The binder covers a largely nonpolar helix face on L-lactate dehydrogenase, together with the edge of a neighbouring strand and nearby loops. The binder itself is a 65-residue miniprotein with three strands and one helix. All structures and binding effects here are computed, not measured.

Target sequence: MTYVTWKLSGLPQHKVIGSGTNLDSARFRYLIAQKLGINTSSCHGYVLGEHGDSSVPIWSGVNVAGVALQSLNPDIGTDKDPENWKQVHKDVVASAYDVIRLKGYTNWAIGMSVADLAESILKNLSRVHPISTMVKGFYGIENEVFLSLPCVLNEQGLVQVVNQKLTDDEKAQLQKSAETLWSIQKDLKDL

Starting binder: QTIIVVVRVGDNTIVIVIDDEGDDDDYDEAIEAIRRRLDKILRKINDDDDDDDDKERSIRVLASQ

Here is the predicted structure of the unmutated complex.
């Protein structure tokens, strides 16, 4: 739990991060690229917020060469979408849930995701990763909770939150996650 | 259970918390997968004959309760 670890560590906030949705977003980009028939490295997009079922796919930000897929398919990610892009996020969530069948692959993928983050720190790369950080003050969130946002990461730690523009629906999903986490976290105050 | 990775670069200490693999049976395998990958990264950095910086680098993977 990133919040508890930060409180107990005595470290500045930007020195303590959660792995967050870094793996979820890598899976998201892989599946988008597969559906488009392009290389994963050419596909950009994030899953933000919580890991797993409550994660928020940022359809408004998915792009190839700066061209938003939402501008090409305004229904992307909705139930109206004849191309069923919503299934991509469902598959991201399902792969995290189906641990028994994918046990060896999941552990290997976690190792790669954590190594990806550590490399940005060790080599001072200043790459952007969707990692868990304090989100109070972003997107109208007033709670002192940790959720995944796109962040610049280098040897100083988390040096900047990228202020990605979100739709009202995307913001509302993040706000709901923050409220839910806060209700759980306040029950842990006696730690 | 929580996996914690402590990354040190010179005087900087950065903590990565892996807070979300909820099956205890995978815990030890996840730790080993993380250690294996991180050891490979450190070996490659140390084997690079580029003398651009002399900062000491280390990684420690911890298991918490």
């Amino acid at each position: 739990m990133t919040y508890v670890t930060w409180k107990l560590s005595g470290l500045p906030q930007h020195k303590v991060i959660g792995s967050g949705t870094n793996l979820d977003s890598a899976r998201f980009r892989y599946l988008i690229a597969q559906k488009l028939g392009i290389n994963t490295s050419s596909c950009h997009g994030y899953v933000l917020g919580e890991h797993g079922d409550s994660s928020v796919p940022i359809w408004s930000g998915v792009n190839v060469a700066g061209v938003a897929l939402q501008s090409l398919n305004p229904d992307i990610g909705t139930d109206k979408d004849p191309e069923n892009w919503k299934q991509v996020h469902k598959d991201v969530v399902a792969s995290a849930y189906d641990v028994i069948r994918l046990k060896g692959y999941t552990n290997w993928a976690i190792g790669m995701s954590v190594a990806d983050l550590a490399e940005s720190i060790l080599k001072n790369l200043s790459r952007v990763h969707p990692i868990s950080t304090m989100v109070k003050g972003f997107y109208g969130i007033e709670n002192e909770v940790f959720l995944s946002l796109p962040c610049v990461l280098n040897e100083q730690g988390l040096v900047q939150v990228v202020n990605q523009k979100l739709t009202d629906d995307e913001k509302a999903q993040l706000q709901k996650s923050a409220e839910t986490l806060w209700s759980i976290q306040k029950d842990l105050k006696d730690l | 259970q929580t996996i914690i990775v402590v990354v040190r670069v010179g005087d900087n200490t950065i903590v990565i918390v892996i807070d979300d693999e909820g099956d205890d049976d995978d815990y030890d395998e996840a730790i080993e997968a993380i250690r294996r990958r991180l050891d490979k990264i450190l070996r490659k950095i140390n084997d690079d004959d580029d003398d651009d910086d002399d900062k000491e680098r280390s990684i420690r993977v911890l298991a918490s309760q």

The binder's second strand pairs with target K15, I17 and S19, while its helix and outer strands rest against the target helix running from N107 to K123. Every substitution is made in the binder, and each variant is compared with the current lead, initially the starting design.

## Variant 1

Problem: Do A33E and I45E give the target a stronger partner?

Solution: No, a predicted equivalent. On the binder helix, E33 reaches target G111, which alanine only grazed. E45 keeps target K123 but loses L122. These sites appear to tolerate charge, and the lead stands.

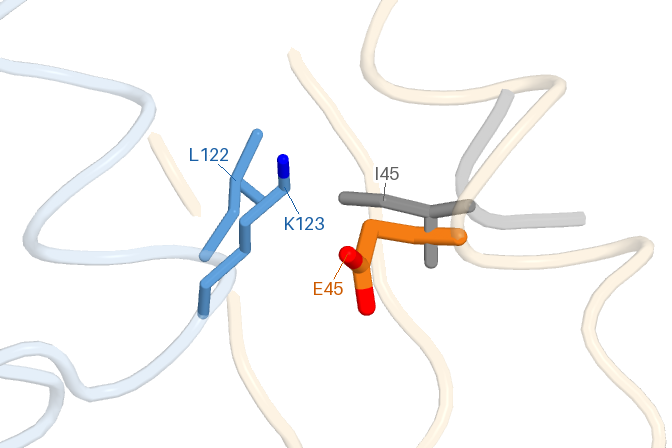
I45E beside target L122 and K123, with the old side chain gray, the new one orange and target residues blue. These views use one predicted model apiece and draw its polar contacts as dashes; the discussion ignores those that don't recur across predictions.

## Variant 2

Problem: Is V7A with I59V affinity-enhancing, affinity-reducing or neutral?

Solution: Predicted neutral. In the first strand, A7 largely withdraws from target I121 and L122, while V59 in the third still meets L122. Neighbouring nonpolar side chains may cover this patch well enough.

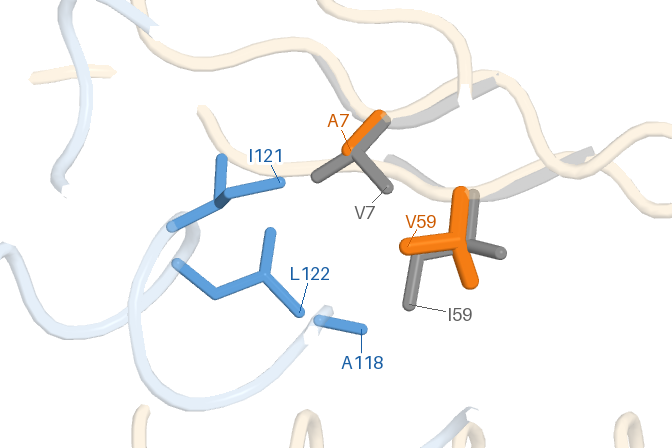
V7A and I59V near target A118, I121 and L122.

## Variant 3

Problem: How do I14N, A30N and I34W affect the bound state?

Solution: It is predicted to be greatly destabilised, with no reliable placement of the binder. In the lead, strand residue I14 meets target K15, I121 and G157, helix residue I34 meets V114, and A30 grazes N107. Burying a polar amide or a bulky ring could be costly, but the cause is unresolved.

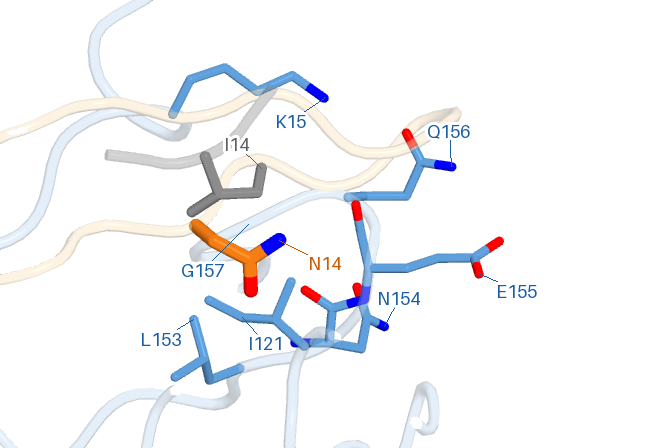
I14N laid onto the earlier pose, near target K15, I121 and G157.

## Variant 4

Problem: If L38Y and I45V are made, does binding suffer?

Solution: Yes, predicted binding weakens. On the helix, Y38 extends leucine's contact with target A115 to V114 and A118, while V45 loses L122. The ring may fit poorly against the target helix, though the two effects cannot be separated.

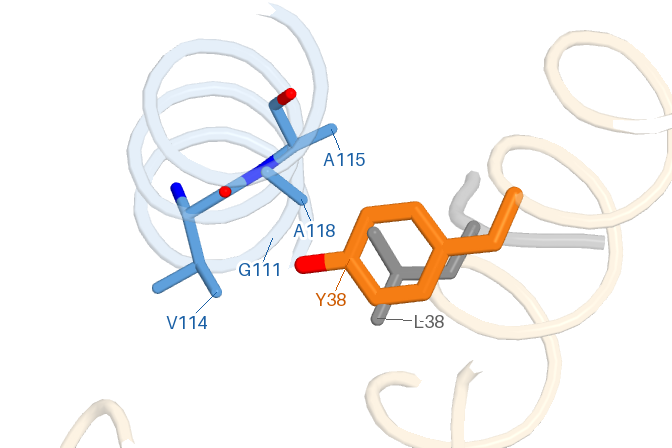
L38Y against target V114, A115 and A118.

## Variant 5

Problem: Do A33V and I41L make a stronger partner?

Solution: Yes, a stronger one is predicted. V33 now rests on target N107. Further along the helix, I41 met only target A115, whereas L41 also reaches A118, E119 and L122. Binder D19 gains hydrogen bonds to target S19 and G20. Better surface fit is a plausible reason, and both substitutions enter the current lead.

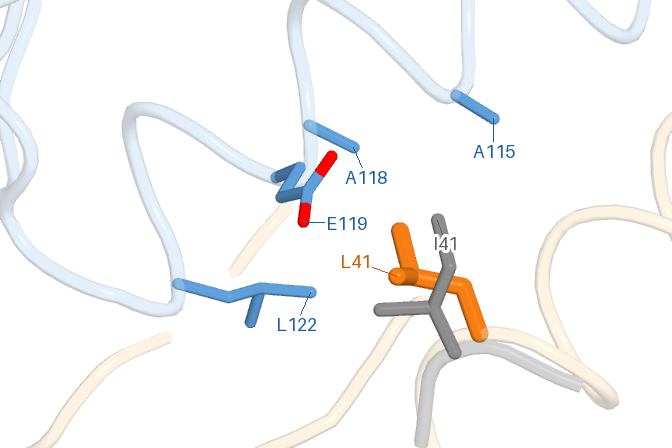
I41L among target A115, A118, E119 and L122.

## Variant 6

Problem: How should L41K with I45V be classified?

Solution: As affinity-reducing in the prediction. K41 forms a salt bridge with target E119 but gives up A115, A118 and L122, while V45 keeps isoleucine's partners. Binder D19 also loses its new hydrogen bonds. An exposed charge pair may be poor compensation for nonpolar packing.

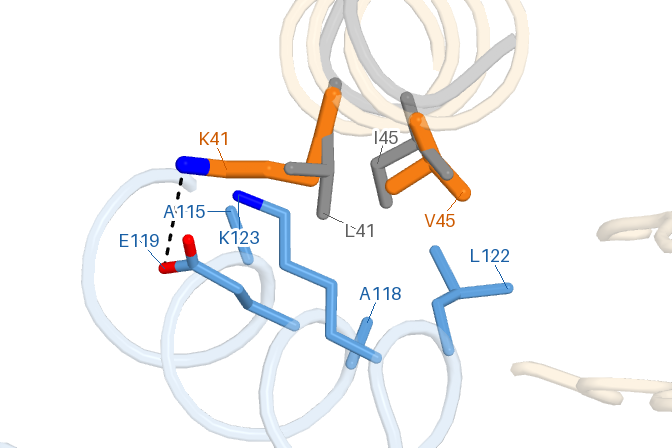
L41K and I45V near target A115, E119, L122 and K123.

## Variant 7

Problem: What do T13D and I14Y do to the bound state?

Solution: They are predicted to destabilise it. In the second strand, D13 remains marginal to the interface. Y14 keeps isoleucine's partners, adds target Q156 and hydrogen-bonds to the E155 backbone. However, binder N12 loses its own bond there, and binder V9 leaves target I121 and E155, suggesting that the ring crowds its neighbours.

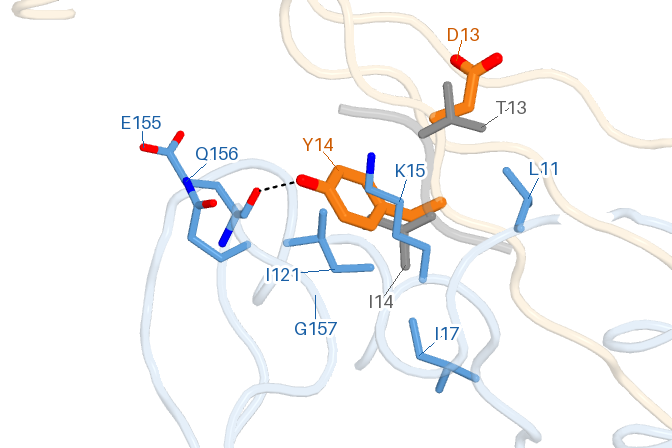
I14Y and T13D near target K15, I121, E155 and Q156.

## Variant 8

Problem: Would R8Q and D20S harm binding?

Solution: Yes, binding is predicted to suffer, and the binder adopts a different pose. Position 8 in the first strand is peripheral either way. Loop residue D20 lay on target I110, close to the like-charged D24, whereas S20 only brushes L122. Removing that repulsion brings no net benefit here.

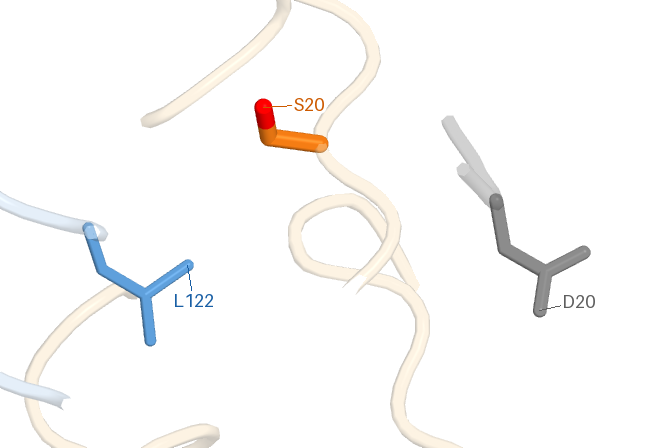
D20S near target L122, with the old binder laid onto the new pose.

## Variant 9

Problem: Does the target gain a stronger partner from A30I, I34L and L38A?

Solution: No, the modelled partner is equivalent. I30 and L34 turn glancing contacts into packing on target N107, I110, G111 and V114, while A38 gives up V114 and A115. Gains and losses along the binder helix may cancel.

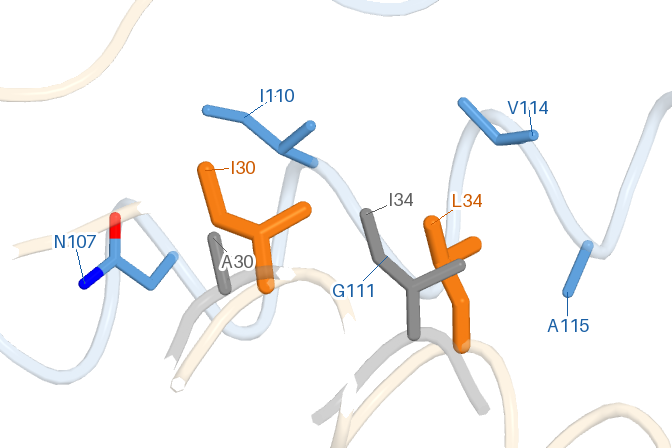
I34L and A30I facing target N107, I110, G111 and V114.

## Variant 10

Problem: Are I16L, L38I and I59M together enhancing, reducing or neutral?

Solution: They are predicted to reduce affinity. Strand residue L16 trades target L117 for A118, helix residue I38 trades V114 for A118, and M59 in the third strand loses L122. All remain nonpolar, so side-chain shape probably matters.

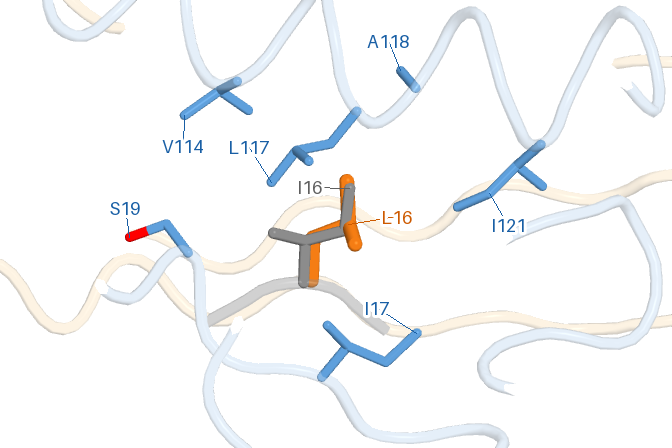
I16L among target I17, L117, A118 and I121.

## Variant 11

Problem: What is the impact of I14V, E21Y and D26L on the bound state?

Solution: Its computed stability is essentially unaltered. V14 retains isoleucine's partners. In the binder loop, Y21 exchanges hydrogen bonds with target H51 for packing on I110, and L26 finds K103. Nonpolar contacts may offset the lost polar ones.

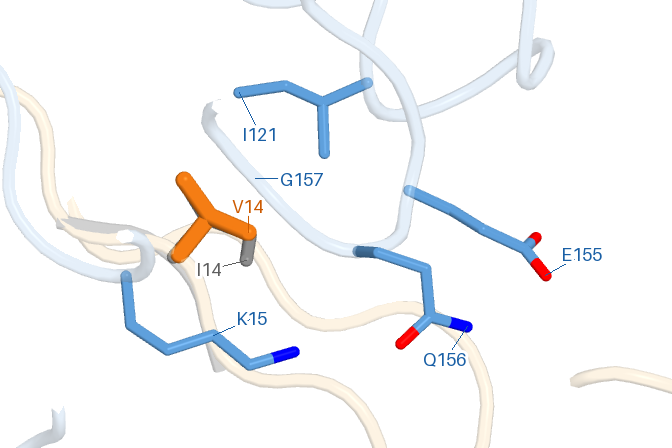
I14V beside target K15, I121 and G157.

## Variant 12

Problem: Does binding suffer with Q1G, D28L and A30Q?

Solution: Yes, severely in the prediction, and the pose changes. Terminal position 1 and helix position 28 have no lasting target contact before or after. Q30 lands on target L122, far from the N107 that alanine grazed. The contacts do not explain the shift.

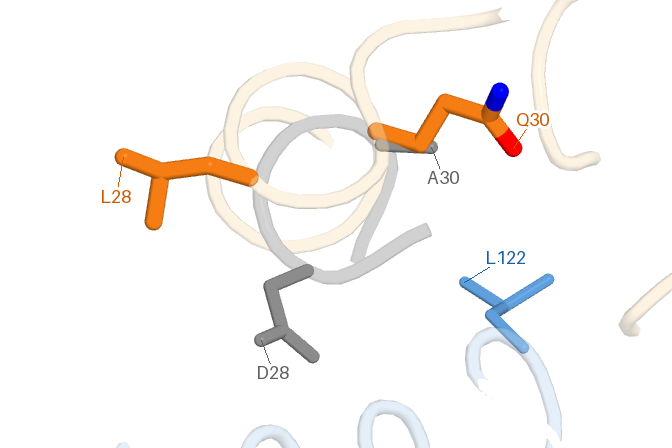
A30Q and D28L with target L122, the old binder laid onto the new pose.

## Variant 13

Problem: Is the partner stronger with I31A, R37I and R57K?

Solution: Yes, it is predicted to be stronger. On the helix, R37 met target G111 and A115, whereas I37 meets W108, G111 and M112, a nonpolar patch that plausibly suits isoleucine. Position 31 stays off the interface. Third-strand K57 still rests on target L122, without arginine's backbone hydrogen bond. All three enter the current lead and share the credit.

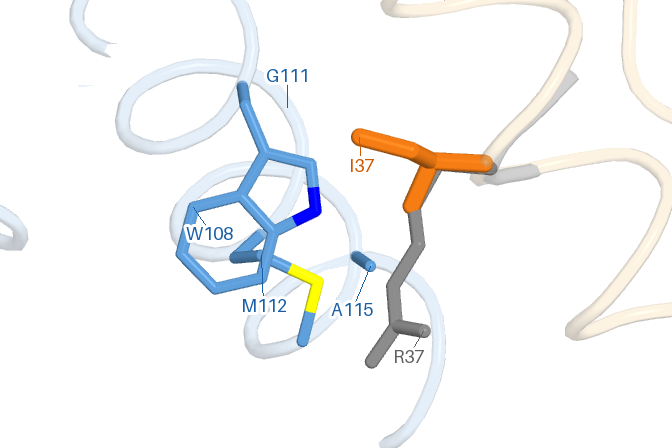
R37I against target W108, G111 and M112.

## Variant 14

Problem: How do we classify I34K, L38E and I59H?

Solution: As strongly affinity-reducing, by prediction. K34 loses isoleucine's light contacts around target G111, and E38 abandons V114 and A115. H59 still meets target L122, but binder V9 leaves I121 and L122. Charges facing this nonpolar stretch would probably shed water without finding partners.

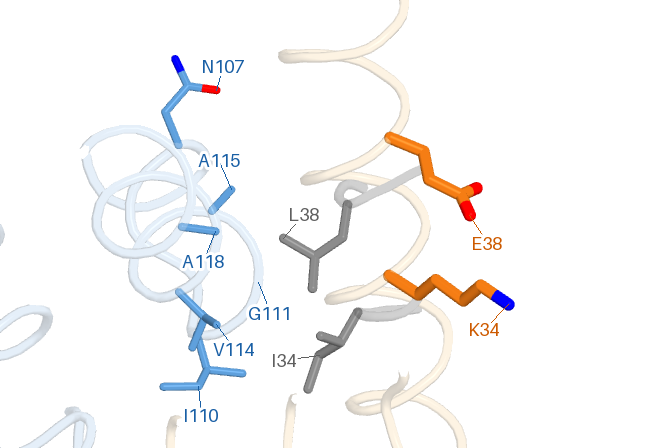
L38E and I34K opposite target G111, V114 and A115.

## Variant 15

Problem: How does the bound state respond to I14V and I45V?

Solution: It is about as stable in the model. Strand residue V14 loses target K15 but holds I121 and G157, and helix residue V45 keeps L122 and K123. Valine apparently preserves enough nonpolar contact at both sites.

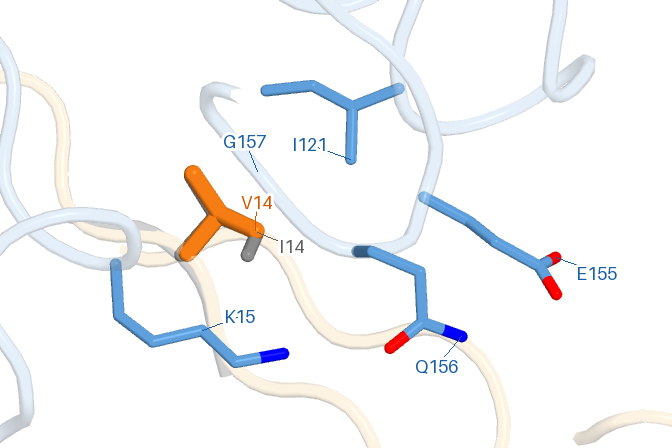
I14V near target K15, I121 and G157.

## Variant 16

Problem: If I14V is paired with E21P, does binding suffer?

Solution: No, it is expected to hold steady. V14 keeps isoleucine's partners, and loop residue P21 settles on target H51, which glutamate only skimmed. Binder N12 and D20 each lose a hydrogen bond at little apparent net cost.

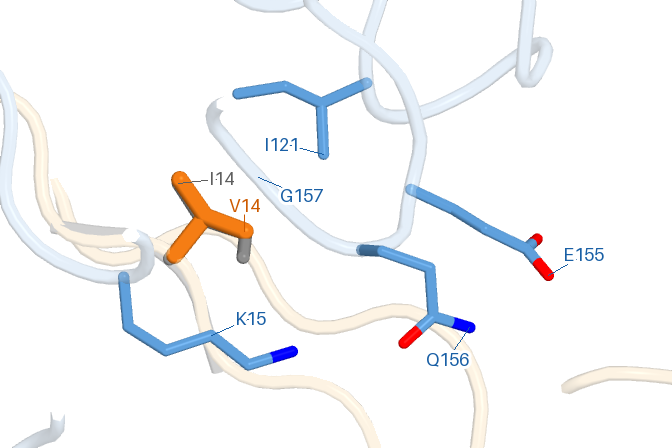
I14V with target K15, I121, E155 and G157.

## Variant 17

Problem: Do V7I, E21P and A30Q offer the target a stronger partner?

Solution: No, a predicted equivalent. Strand residue I7 adds target A118 to I121 and L122, although binder V9 loses I121. P21 stays peripheral. Q30 rests on target N107, so this glutamine need not cause the shift seen in variant 12.

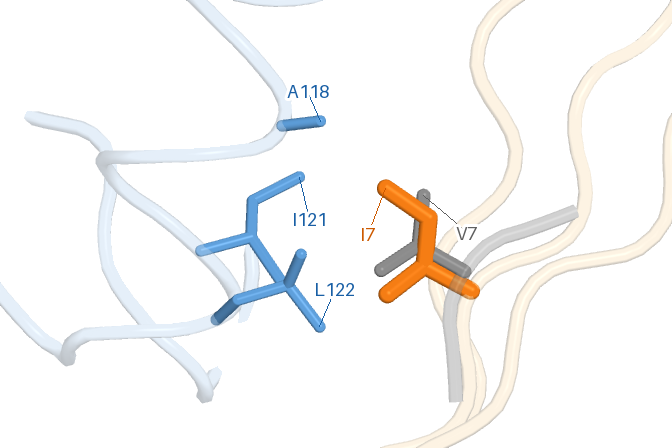
V7I against target A118, I121 and L122.

## Variant 18

Problem: Which affinity class fits I4Y with D47A?

Solution: Neutral, as modelled. In the first strand, Y4 firms up a slight contact with target T5, while helix position 47 remains clear of the target. Extra packing at this edge seems to add little.

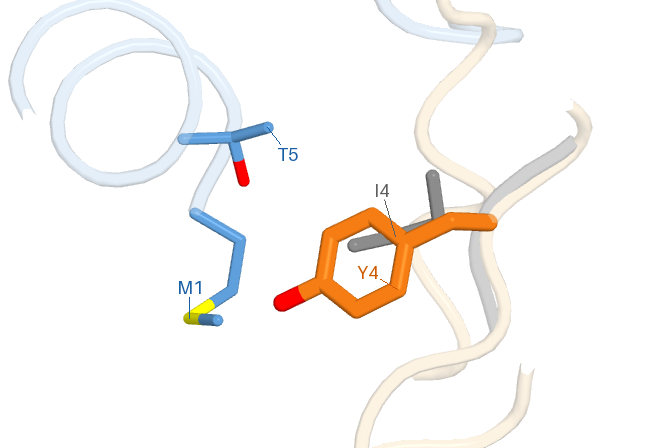
I4Y beside target M1 and T5.

## What the target wants

The best design overall is variant 13, which carries I31A, A33V, R37I, I41L and R57K. It is predicted to bind better than the start, with a confidently modelled interface.

Final binder: QTIIVVVRVGDNTIVIVIDDEGDDDDYDEAAEVIRRILDKLLRKINDDDDDDDDKEKSIRVLASQ

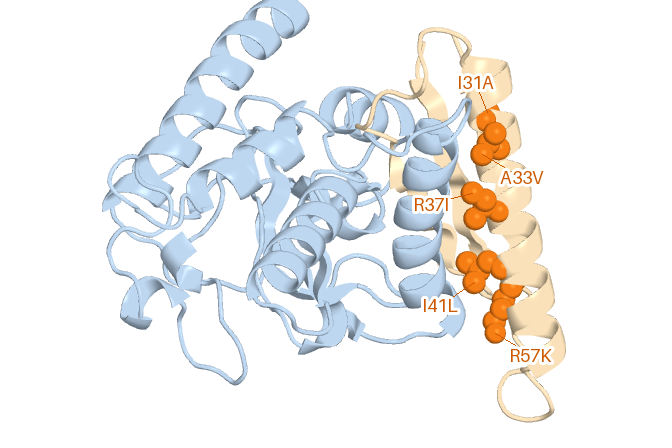
The final complex, with the target pale blue, the binder pale orange and side chains that differ from the start as orange spheres.

The predictions favor a binder that pairs its second strand, through V15 and V17, with the target's strand edge and covers the adjacent helix with aliphatic side chains. Binder positions 7, 9, 14 and 16 surround target I121, with isoleucine or valine suiting 14. Binder L42, K57 and I59 cover target L122. Along the binder helix, the favored set is valine at 33, isoleucine at 37 and leucine at 38 and 41. Polar contacts border this core, from binder N12 and K55 to target E155 and from binder D19 and D20 to target S19.

Positions 21 and 45 are comparatively forgiving. The predictions disfavor variants with aromatic rings at 14, 34 or 38, asparagine at 14, or charges at 34, 38 or 41, although each was tried alongside other substitutions. On this surface, a close nonpolar fit appears to matter more than an added salt bridge or extra bulk.